# A nanobody on the helical face of a TetR regulator

The binder covers a mostly helical patch of an actinomycete TetR family transcriptional regulator, with exposed nonpolar side chains in the middle and charged ones around the rim. All structures and binding outcomes here come from structure prediction, and none has been measured.

Target: MALLWGIDERAKRGPKPGISVDRIVFTAIGIADAEGLEAVSMRKIAGHLGVGTMSLYRHVPGKAELLDLMLDGVGSIEPEDAEHLRSQPTWRDRMRELAHSFWEHYLAHPWLLHVDQGRPVLGPNGLDSFELALSVFDGLLLTDQEKVGFITSLDSTAAGLARVHVNAKQAEARTGISDQEFWEAQSPALESAMESGRYPRIASLADDSFSALDEETFTFAMDRMLDGLEVLIEHRRKTGWTPPPAGARVFDEECREGETV

Starting nanobody: QVQLQESGGGLVQAGGSLRLSCTTSGLTFDNFVLSWFRQAPGEEREFVGAILSRSRLTDYADSVKGRFTISRDNAKNTFYLQMNSLKTEDTAVYYCAAANFATYSPDDDNDYWGQGTQVTVSS

Predicted complex (target, then binder):
């Protein structure tokens, strides 16, 4: 029976999980999330997978390719999350969900804050995520450059403030001293400087001016960016503004001709 | 102290769907891998899939890829196995498991196991 159909029940064992690019990337992201990016090595991944390092190189040729795969891998969007974003009642609510997802993304994967993403190699997950982000601008009176610039500005603001938050948490874990305790210990050294009259604006700050510098600061900044965008869109609606025709076409051809050297 | 409990098993027709739940207690979602395994009668336990505790990144066995989906709800301390397009060969006791990532292996024992829930797929 089993021999005829090529079915080997192997009475006591099922098939072992094979090596795949997906499994290598899953393991690499797990190491990076737990121990930081510098802990990621082919040897450590091989140890987790119970295989030799040469087996990994057959699937992923080096650390640079692995990093690109890891960057795309963390961009995966659950269908439920995409539907939640699309279900928000206004463009402004959808944009808030998008911005919040950027913030949470950096908190989930703090190693992203230390990676040069100036020229990312985009994979399927990155393209899906960018497509979803662009969909928030459907029907809004904005140019393509303005849409891309606004997404980039939200992402950069999220990354910058997430870095401050993550660094403070890591410093607290290392030292056992909260951020507030650290700054309070410096108060005696600062009191003489503040009494000098040289720093009148600093001297006037309330004692708790730095106590909410993470998620609340991001939300405040994001809401002010949305206020500005809303003013622009409403002005264009009232004045009958229309976007330039064929924006992607114009970008492609004029950009290429402008690069002649 | 760490407890894992499966629920949602039962009898289902081939081609049907079923969702399993694993409720956790005493587990921080920092640095853990949350996994599903299954064991058919007379067979060894086999890996079904896993999800990272900090992210929504998942990994699946080839036999279930495209049909099964793992998700989690950290607010409820629960993670799920959505099983679609069920086949009779999916009949097994399903276990949830958790491991600290430092000791994780798809082939190896996890740090914590649930008691199992029976899934039976009839033709």
């Amino acid at each position: 029976m089993a021999l005829l159909w090529g079915i080997d029940e192997r009475a006591k064992r099922g098939p072992k999980p094979g090596i795949s690019v997906d499994r290598i990337v899953f393991t690499a992201i797990g190491i990076a999330d737990a121990e930081g990016l510098e802990a990621v090595s082919m040897r450590k991944i091989a140890g987790h997978l119970g295989v030799g390092t040469m087996s990994l190189y057959r699937h992923v040729p080096g650390k640079a390719e692995l990093l690109d795969l890891m960057l795309d891998g963390v961009g995966s969007i659950e269908p439920e999350d995409a539907e939640h974003l699309r279900s928000q009642p206004t463009w402004r609510d959808r944009m808030r969900e998008l911005a919040h997802s950027f913030w949470e993304h950096y908190l989930a994967h703090p190693w992203l804050l230390h990676v040069d993403q100036g020229r990312p190699v985009l994979g399927p997950n990155g393209l899906d995520s960018f497509e979803l982000a662009l969909s928030v601008f459907d029907g809004l009176l904005l140019t393509d450059q303005e849409k891309v610039g606004f997404i980039t500005s939200l992402d950069s603001t999220a990354a910058g403030l997430a870095r401050v938050h993550v660094n403070a948490k890591q410093a607290e874990a290392r030292t056992g001293i909260s951020d507030q305790e650290f700054w309070e210990a410096q108060s005696p050294a600062l009191e003489s400087a503040m009494e000098s009259g040289r720093y009148p604006r600093i001297a006037s700050l309330a004692d708790d001016s730095f106590s909410a510098l993470d998620e609340e600061t991001f939300t405040f900044a994001m809401d002010r960016m949305l206020d500005g965008l809303e003013v622009l869109i409403e002005h264009r609606r009232k004045t009958g503004w229309t976007p330039p025709p064929a924006g992607a076409r114009v970008f492609d051809e004029e950009c290429r001709e402008g690069e002649t050297v | 102290q760490v407890q894992l409990q499966e629920s949602g098993g039962g009898l289902v027709q081939a081609g049907g769907s079923l969702r399993l739940s694993c409720t956790t207690s005493g587990l921080t979602f920092d640095n853990f891998v949350l996994s599903w395994f299954r064991q058919a009668p007379g067979e060894e336990r086999e890996f079904v899939g896993a999800i990272l505790s900090r992210s929504r990144l998942t990994d699946y066995a080839d036999s279930v890829k495209g049909r099964f989906t793992i998700s989690r709800d950290n607010a409820k301390n629960t993670f799920y196995l959505q099983m679609n397009s069920l086949k009779t060969e999916d009949t097994a006791v399903y276990y949830c498991a958790a491991a600290n990532f430092a000791t994780y292996s798809p082939d190896d024992d996890n740090d914590y196991w649930g008691q199992g829930t029976q899934v039976t797929v009839s033709s």

Numbering runs sequentially along each chain, with no antibody scheme. Each step edits the running best.

## CDR3 and the end of the H48 helix

The first step is A102K/D107N. The binder's A102 only grazes target H48, and its D107 grazes target P17. With these edits, the binder is predicted to bind far more tightly, and both are carried forward. K102 rests against target E35, while N107 lies on P17 and hydrogen-bonds to the backbone of L49. Binder S105 also gains a hydrogen bond to the H48 backbone. An amide can donate to a carbonyl where aspartate cannot, and lysine suits an acidic neighbor, but either edit could be responsible.

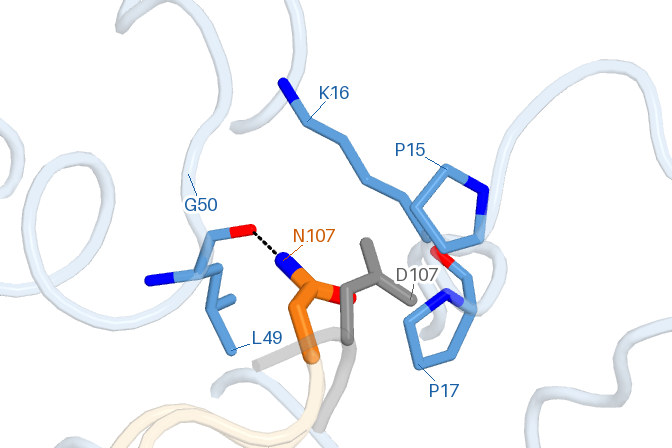
D107N near target P17 and L49, with the old side chain gray, the new one orange and target residues blue. Each close-up shows one of several predicted models, with close polar atoms joined by dashes; only those that persist from model to model count as bonds in the text.

Next is Y104Q. Y104 lies against target F26 and hydrogen-bonds to H48 through its own backbone. Compared with the running best, the variant's predicted binding is much worse. Q104 finds no lasting contact, the binder shifts, and S105 and P106 lose their hold on target H48 and L49. The ring probably helps seat the whole loop.

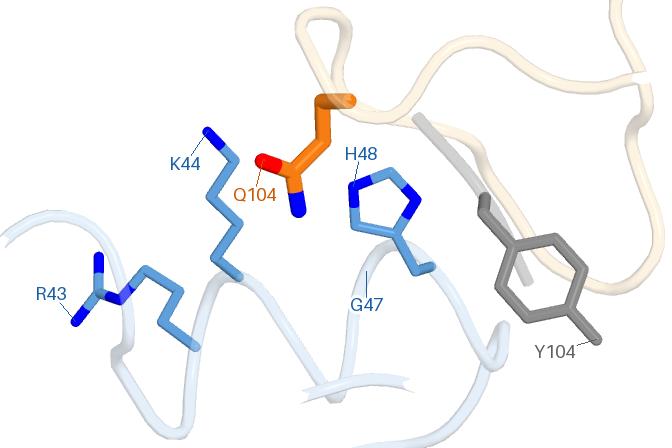
Y104Q, with the old binder overlaid on the new pose, near target R43, K44, G47 and H48.

## The face around F26

L52I/Y104V changes that tyrosine along with L52, which covers target F26, I29 and G30. The pair makes a far poorer binder in the prediction, with no reliable placement on the target. Losing the ring may be enough, so isoleucine at 52 cannot be judged separately.

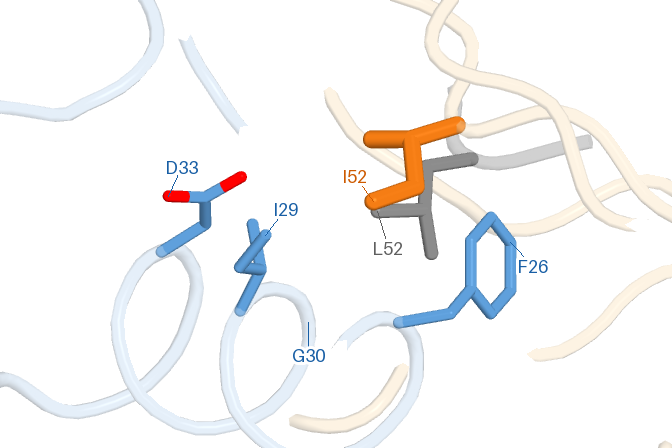
L52I beside target F26, I29, G30 and D33.

In V33M/T58F/K102L, V33 sits against target F26, T58 just brushes it, and K102 meets E35. The edits greatly destabilize the modelled complex, and no dependable pose emerges. Crowding near F26 and loss of the lysine are both plausible causes.

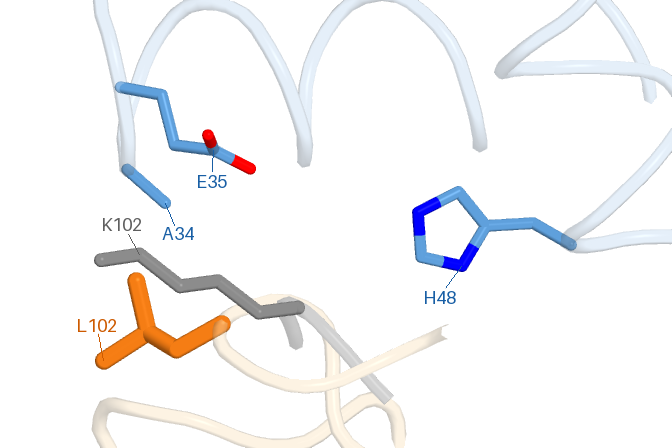
K102L near target A34, E35 and H48.

L57A trims a leucine that rests on target F26 and I29. With it, the binder is predicted to bind less tightly. Alanine only skims F26, I29 and G73. Binder R56 gains a salt bridge to E78, but S105 loses its bond to H48. A methyl group is probably too small to cover this nonpolar patch.

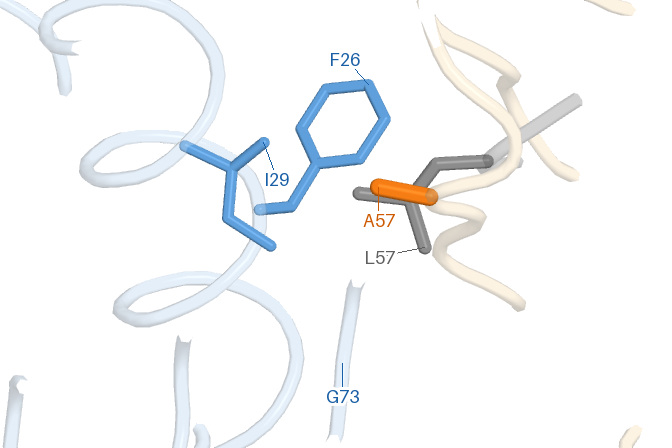
L57A beside target F26, I29 and G73.

## The groove at G30 and the flanks of the site

F101N replaces a ring lying across target T27, G30, I31 and H48. Its computed binding comes out about equal to that of the running best, so F101 stays. N101 touches G30 and A34 and hydrogen-bonds to the G30 backbone, while binder R56 gains contact with D81. The new bond may offset the lost nonpolar surface.

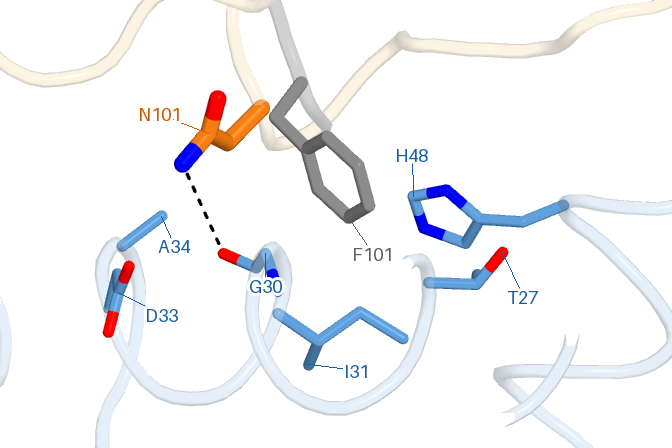
F101N among target T27, G30, I31, A34 and H48.

S55D/D59R/F101Q changes the same phenylalanine, plus S55, which grazes target H109, and D59, which touches F26 and forms a salt bridge with R23. The result is expected to be a far poorer binder, and it has no convincing pose. Since position 101 tolerates an amide, the likeliest suspect is an arginine facing R23, though that edit is not isolated.

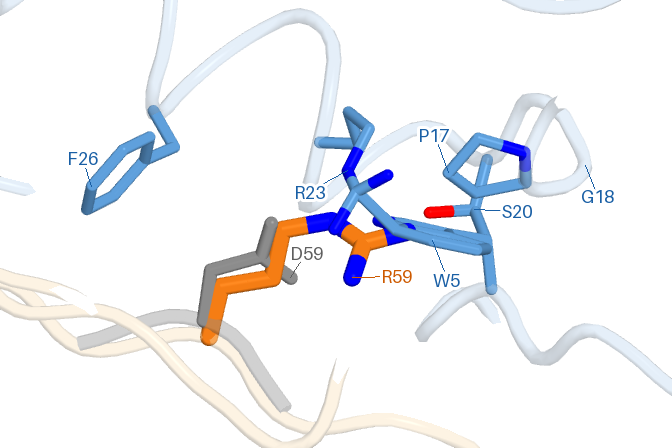
D59R near target R23 and F26, with the variant overlaid on the earlier pose.

A50T/L57F/Y104N alters residues that all contact target F26, with L57 also reaching I29 and Y104 bonding to H48. The combination severely destabilizes the predicted complex, which has no settled arrangement. The missing tyrosine could explain this, and extra bulk at 50 and 57 may add to it.

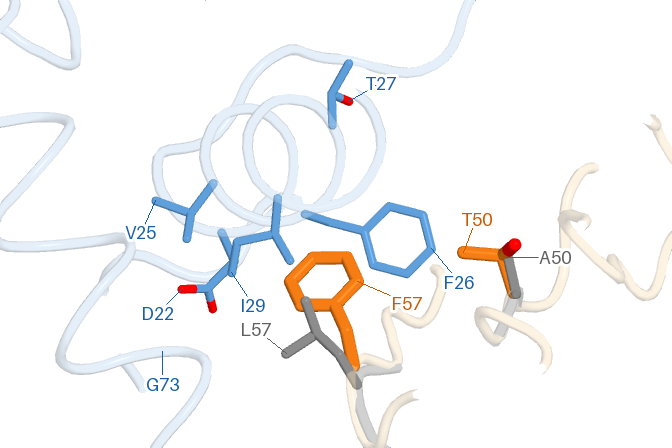
L57F and A50T near target F26 and I29, with the variant overlaid on the earlier pose.

F101M again changes the ring over target T27, G30, I31 and H48. With methionine, the binder is predicted to bind more tightly, and this becomes the running best. M101 keeps T27, G30 and I31 and reaches A34 in place of H48. Glycine leaves a shallow hollow on a helix, and a flexible nonpolar chain may follow it better than a rigid ring or a short amide.

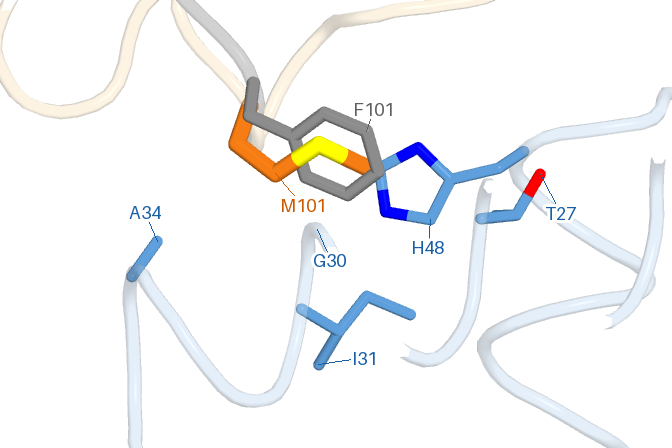
F101M among target T27, G30, I31, A34 and H48.

## Around R23 and the acidic rim

I51P/D59W/T103V replaces D59, the partner of target R23, along with I51 and T103, which lightly touch F26 and H48 respectively. Against the running best, computed binding is far worse, and the binder cannot be placed reliably. Tryptophan removes the charge pair, and proline may distort the strand leading into CDR2.

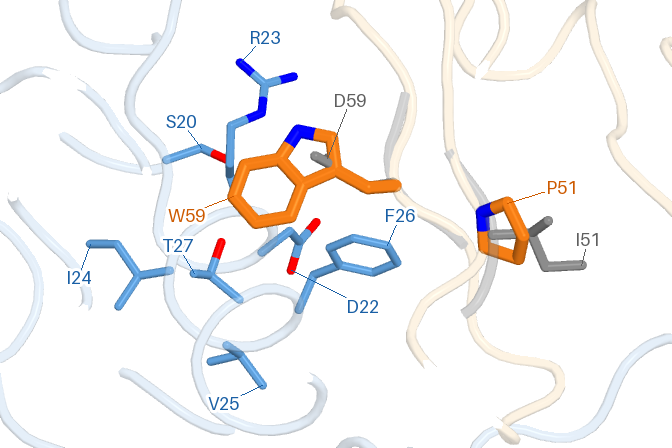
D59W and I51P near target R23 and F26, with the variant overlaid on the earlier pose.

In V33Y/T58S/P106Q, V33 contacts target F26, T58 skims F26 and E78, and P106 lies against R23 and L49. These edits give a much poorer predicted binder, without a trustworthy pose. Tyrosine may not fit at 33, or CDR3 may miss the proline's rigidity.

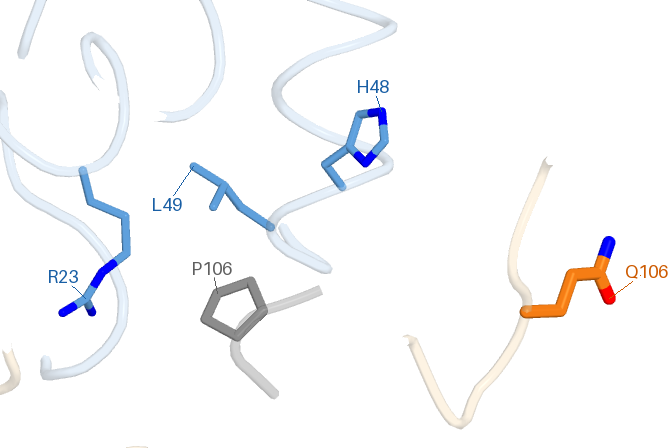
P106Q near target R23, H48 and L49, with the variant overlaid on the earlier pose.

R56S removes an arginine that leans on target E78 and forms a salt bridge with D81. It leaves the modelled complex about as stable as before and is not carried forward. Serine still touches E78, but the bridge is gone. That charge pair probably adds little because water competes for it at the rim.

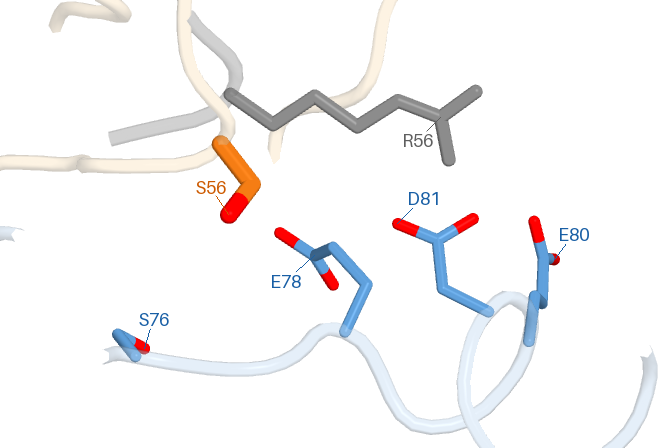
R56S near target S76, E78, E80 and D81.

## CDR3 and CDR2 between R23 and L49

Y104T/S105T/P106Y rewrites a stretch in which Y104 contacts target F26 and H48, S105 bonds to the H48 backbone, and P106 meets R23 and L49. With these edits, predicted binding is weaker. T104 keeps the backbone bond to H48, T105 rests on H48, and Y106 lies on F26 and hydrogen-bonds to T27. Binder M101 trades T27 for H48, while Y60 and N107 lose their bonds to R23 and L49. The new ring may partly stand in for Y104, which would explain a milder loss than with Y104Q.

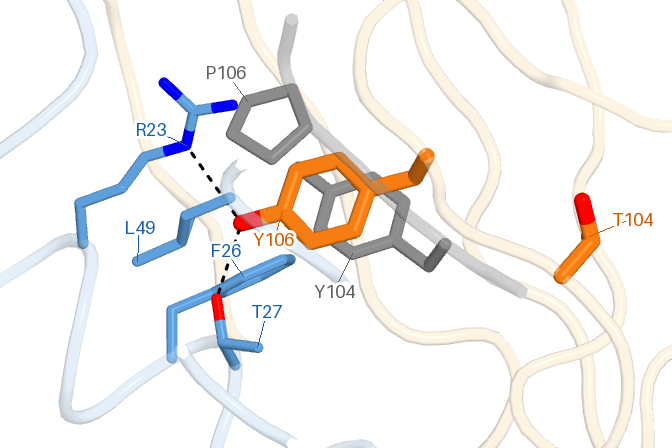
P106Y and Y104T near target R23, F26, T27 and L49, with the old binder overlaid on the new pose.

D59M/P106L changes the aspartate on target R23 and F26 and the proline on R23 and L49. The variant's computed binding is much worse than that of the running best. M59 still touches R23 and F26 but cannot form a salt bridge, and L106 makes only glancing contact. Binder Y60 and S105 lose their hydrogen bonds, and M101 leaves T27. Nonpolar contact seems a poor substitute for the charge, though the proline's loss may matter too.

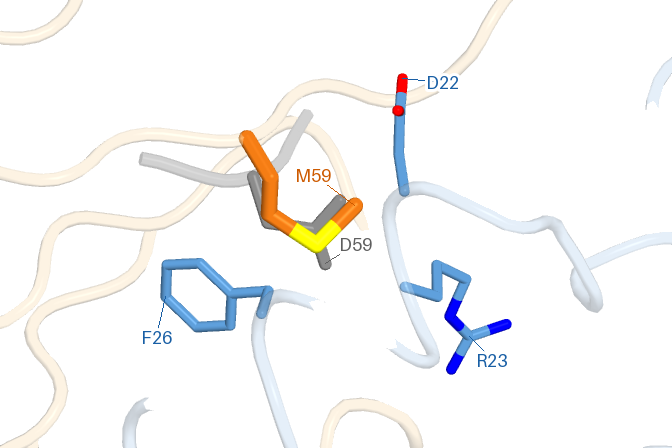
D59M beside target D22, R23 and F26.

R54M/D59G/S105L removes polar links from R54 to the backbone of target D33, from D59 to R23, and from S105 to the H48 backbone. The prediction is a far poorer binder with no clear pose. None of the replacement side chains can restore those bonds, and the blame cannot be divided.

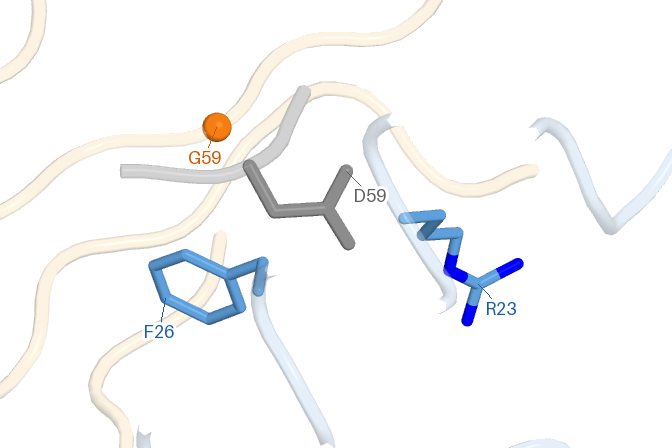
D59G beside target R23 and F26.

## The I29 patch and residues away from the interface

In L57V/N100T/N110Q, L57 rests on target F26 and I29, while N100 and N110 have no lasting target contact. The edits stabilize the predicted complex, and all are carried forward. V57 sits against I29 and V74, binder M101 gains H48, and R54 loses its bond to D33. Valine may fill the patch compactly where alanine falls short. T100 and Q110 remain off the target but could influence the shape of CDR3, so valine cannot take sole credit.

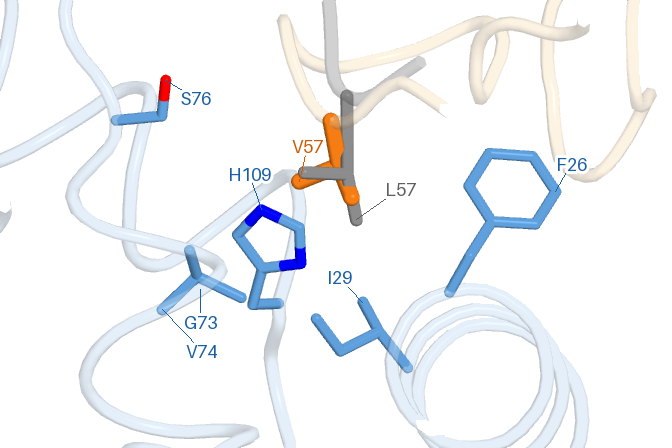
L57V among target F26, I29, G73 and V74.

F32Y adds a hydroxyl to a CDR1 residue that makes no persistent contact with the target. With it, the binder is predicted to bind about as tightly, and F32 stays. Y32 is also clear of the target, which likely explains the result.

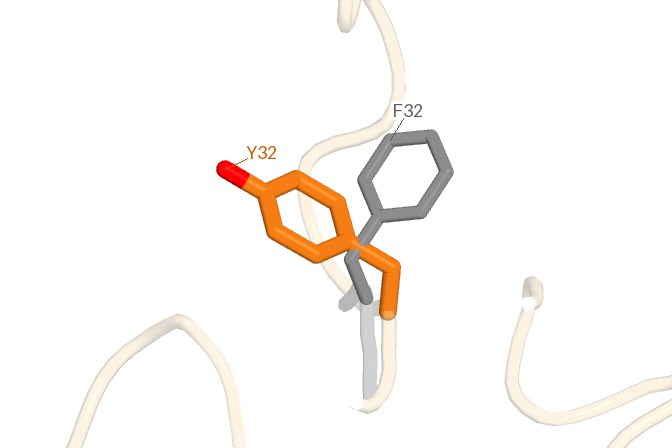
F32Y, with no target residue close enough to be drawn.

## What this target wants from a binder

The overall best design carries L57V/N100T/F101M/A102K/D107N/N110Q. It has a confidently modelled interface and is predicted to bind far better than the starting nanobody.

Final nanobody: QVQLQESGGGLVQAGGSLRLSCTTSGLTFDNFVLSWFRQAPGEEREFVGAILSRSRVTDYADSVKGRFTISRDNAKNTFYLQMNSLKTEDTAVYYCAAATMKTYSPNDDQDYWGQGTQVTVSS

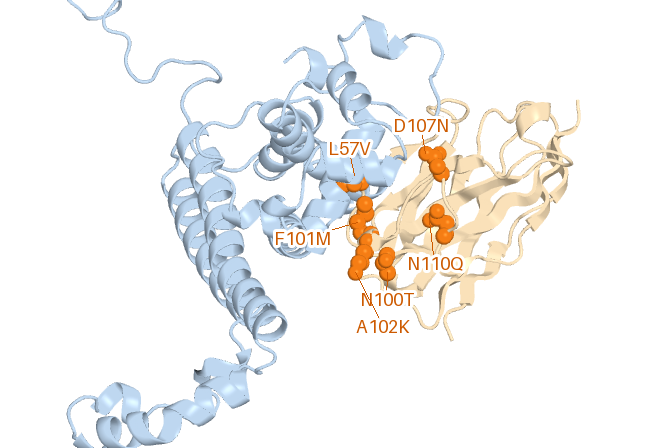
The final complex, with the target pale blue, the binder pale orange and side chains that differ from the start as orange spheres.

The predictions favor close nonpolar cover for target F26, supplied by binder V33, A50, L52 and especially the ring of Y104. They favor a medium-sized aliphatic residue at binder position 57, against target I29 and V74, and a flexible methionine at 101, over G30.

Around that core, the favored design keeps D59 paired with target R23. Its S105 and N107 hydrogen-bond to the target backbone at H48 and L49, with P106 between them. N107 arrives together with K102, so their separate worth is unknown. Binder R56 and F32 each tolerate the substitution tried.

The clearest things to avoid are losing the ring at 104 and shrinking 57 to alanine. Replacing D59 or P106, or enlarging V33, also fares poorly in every prediction, although those edits only occur alongside others.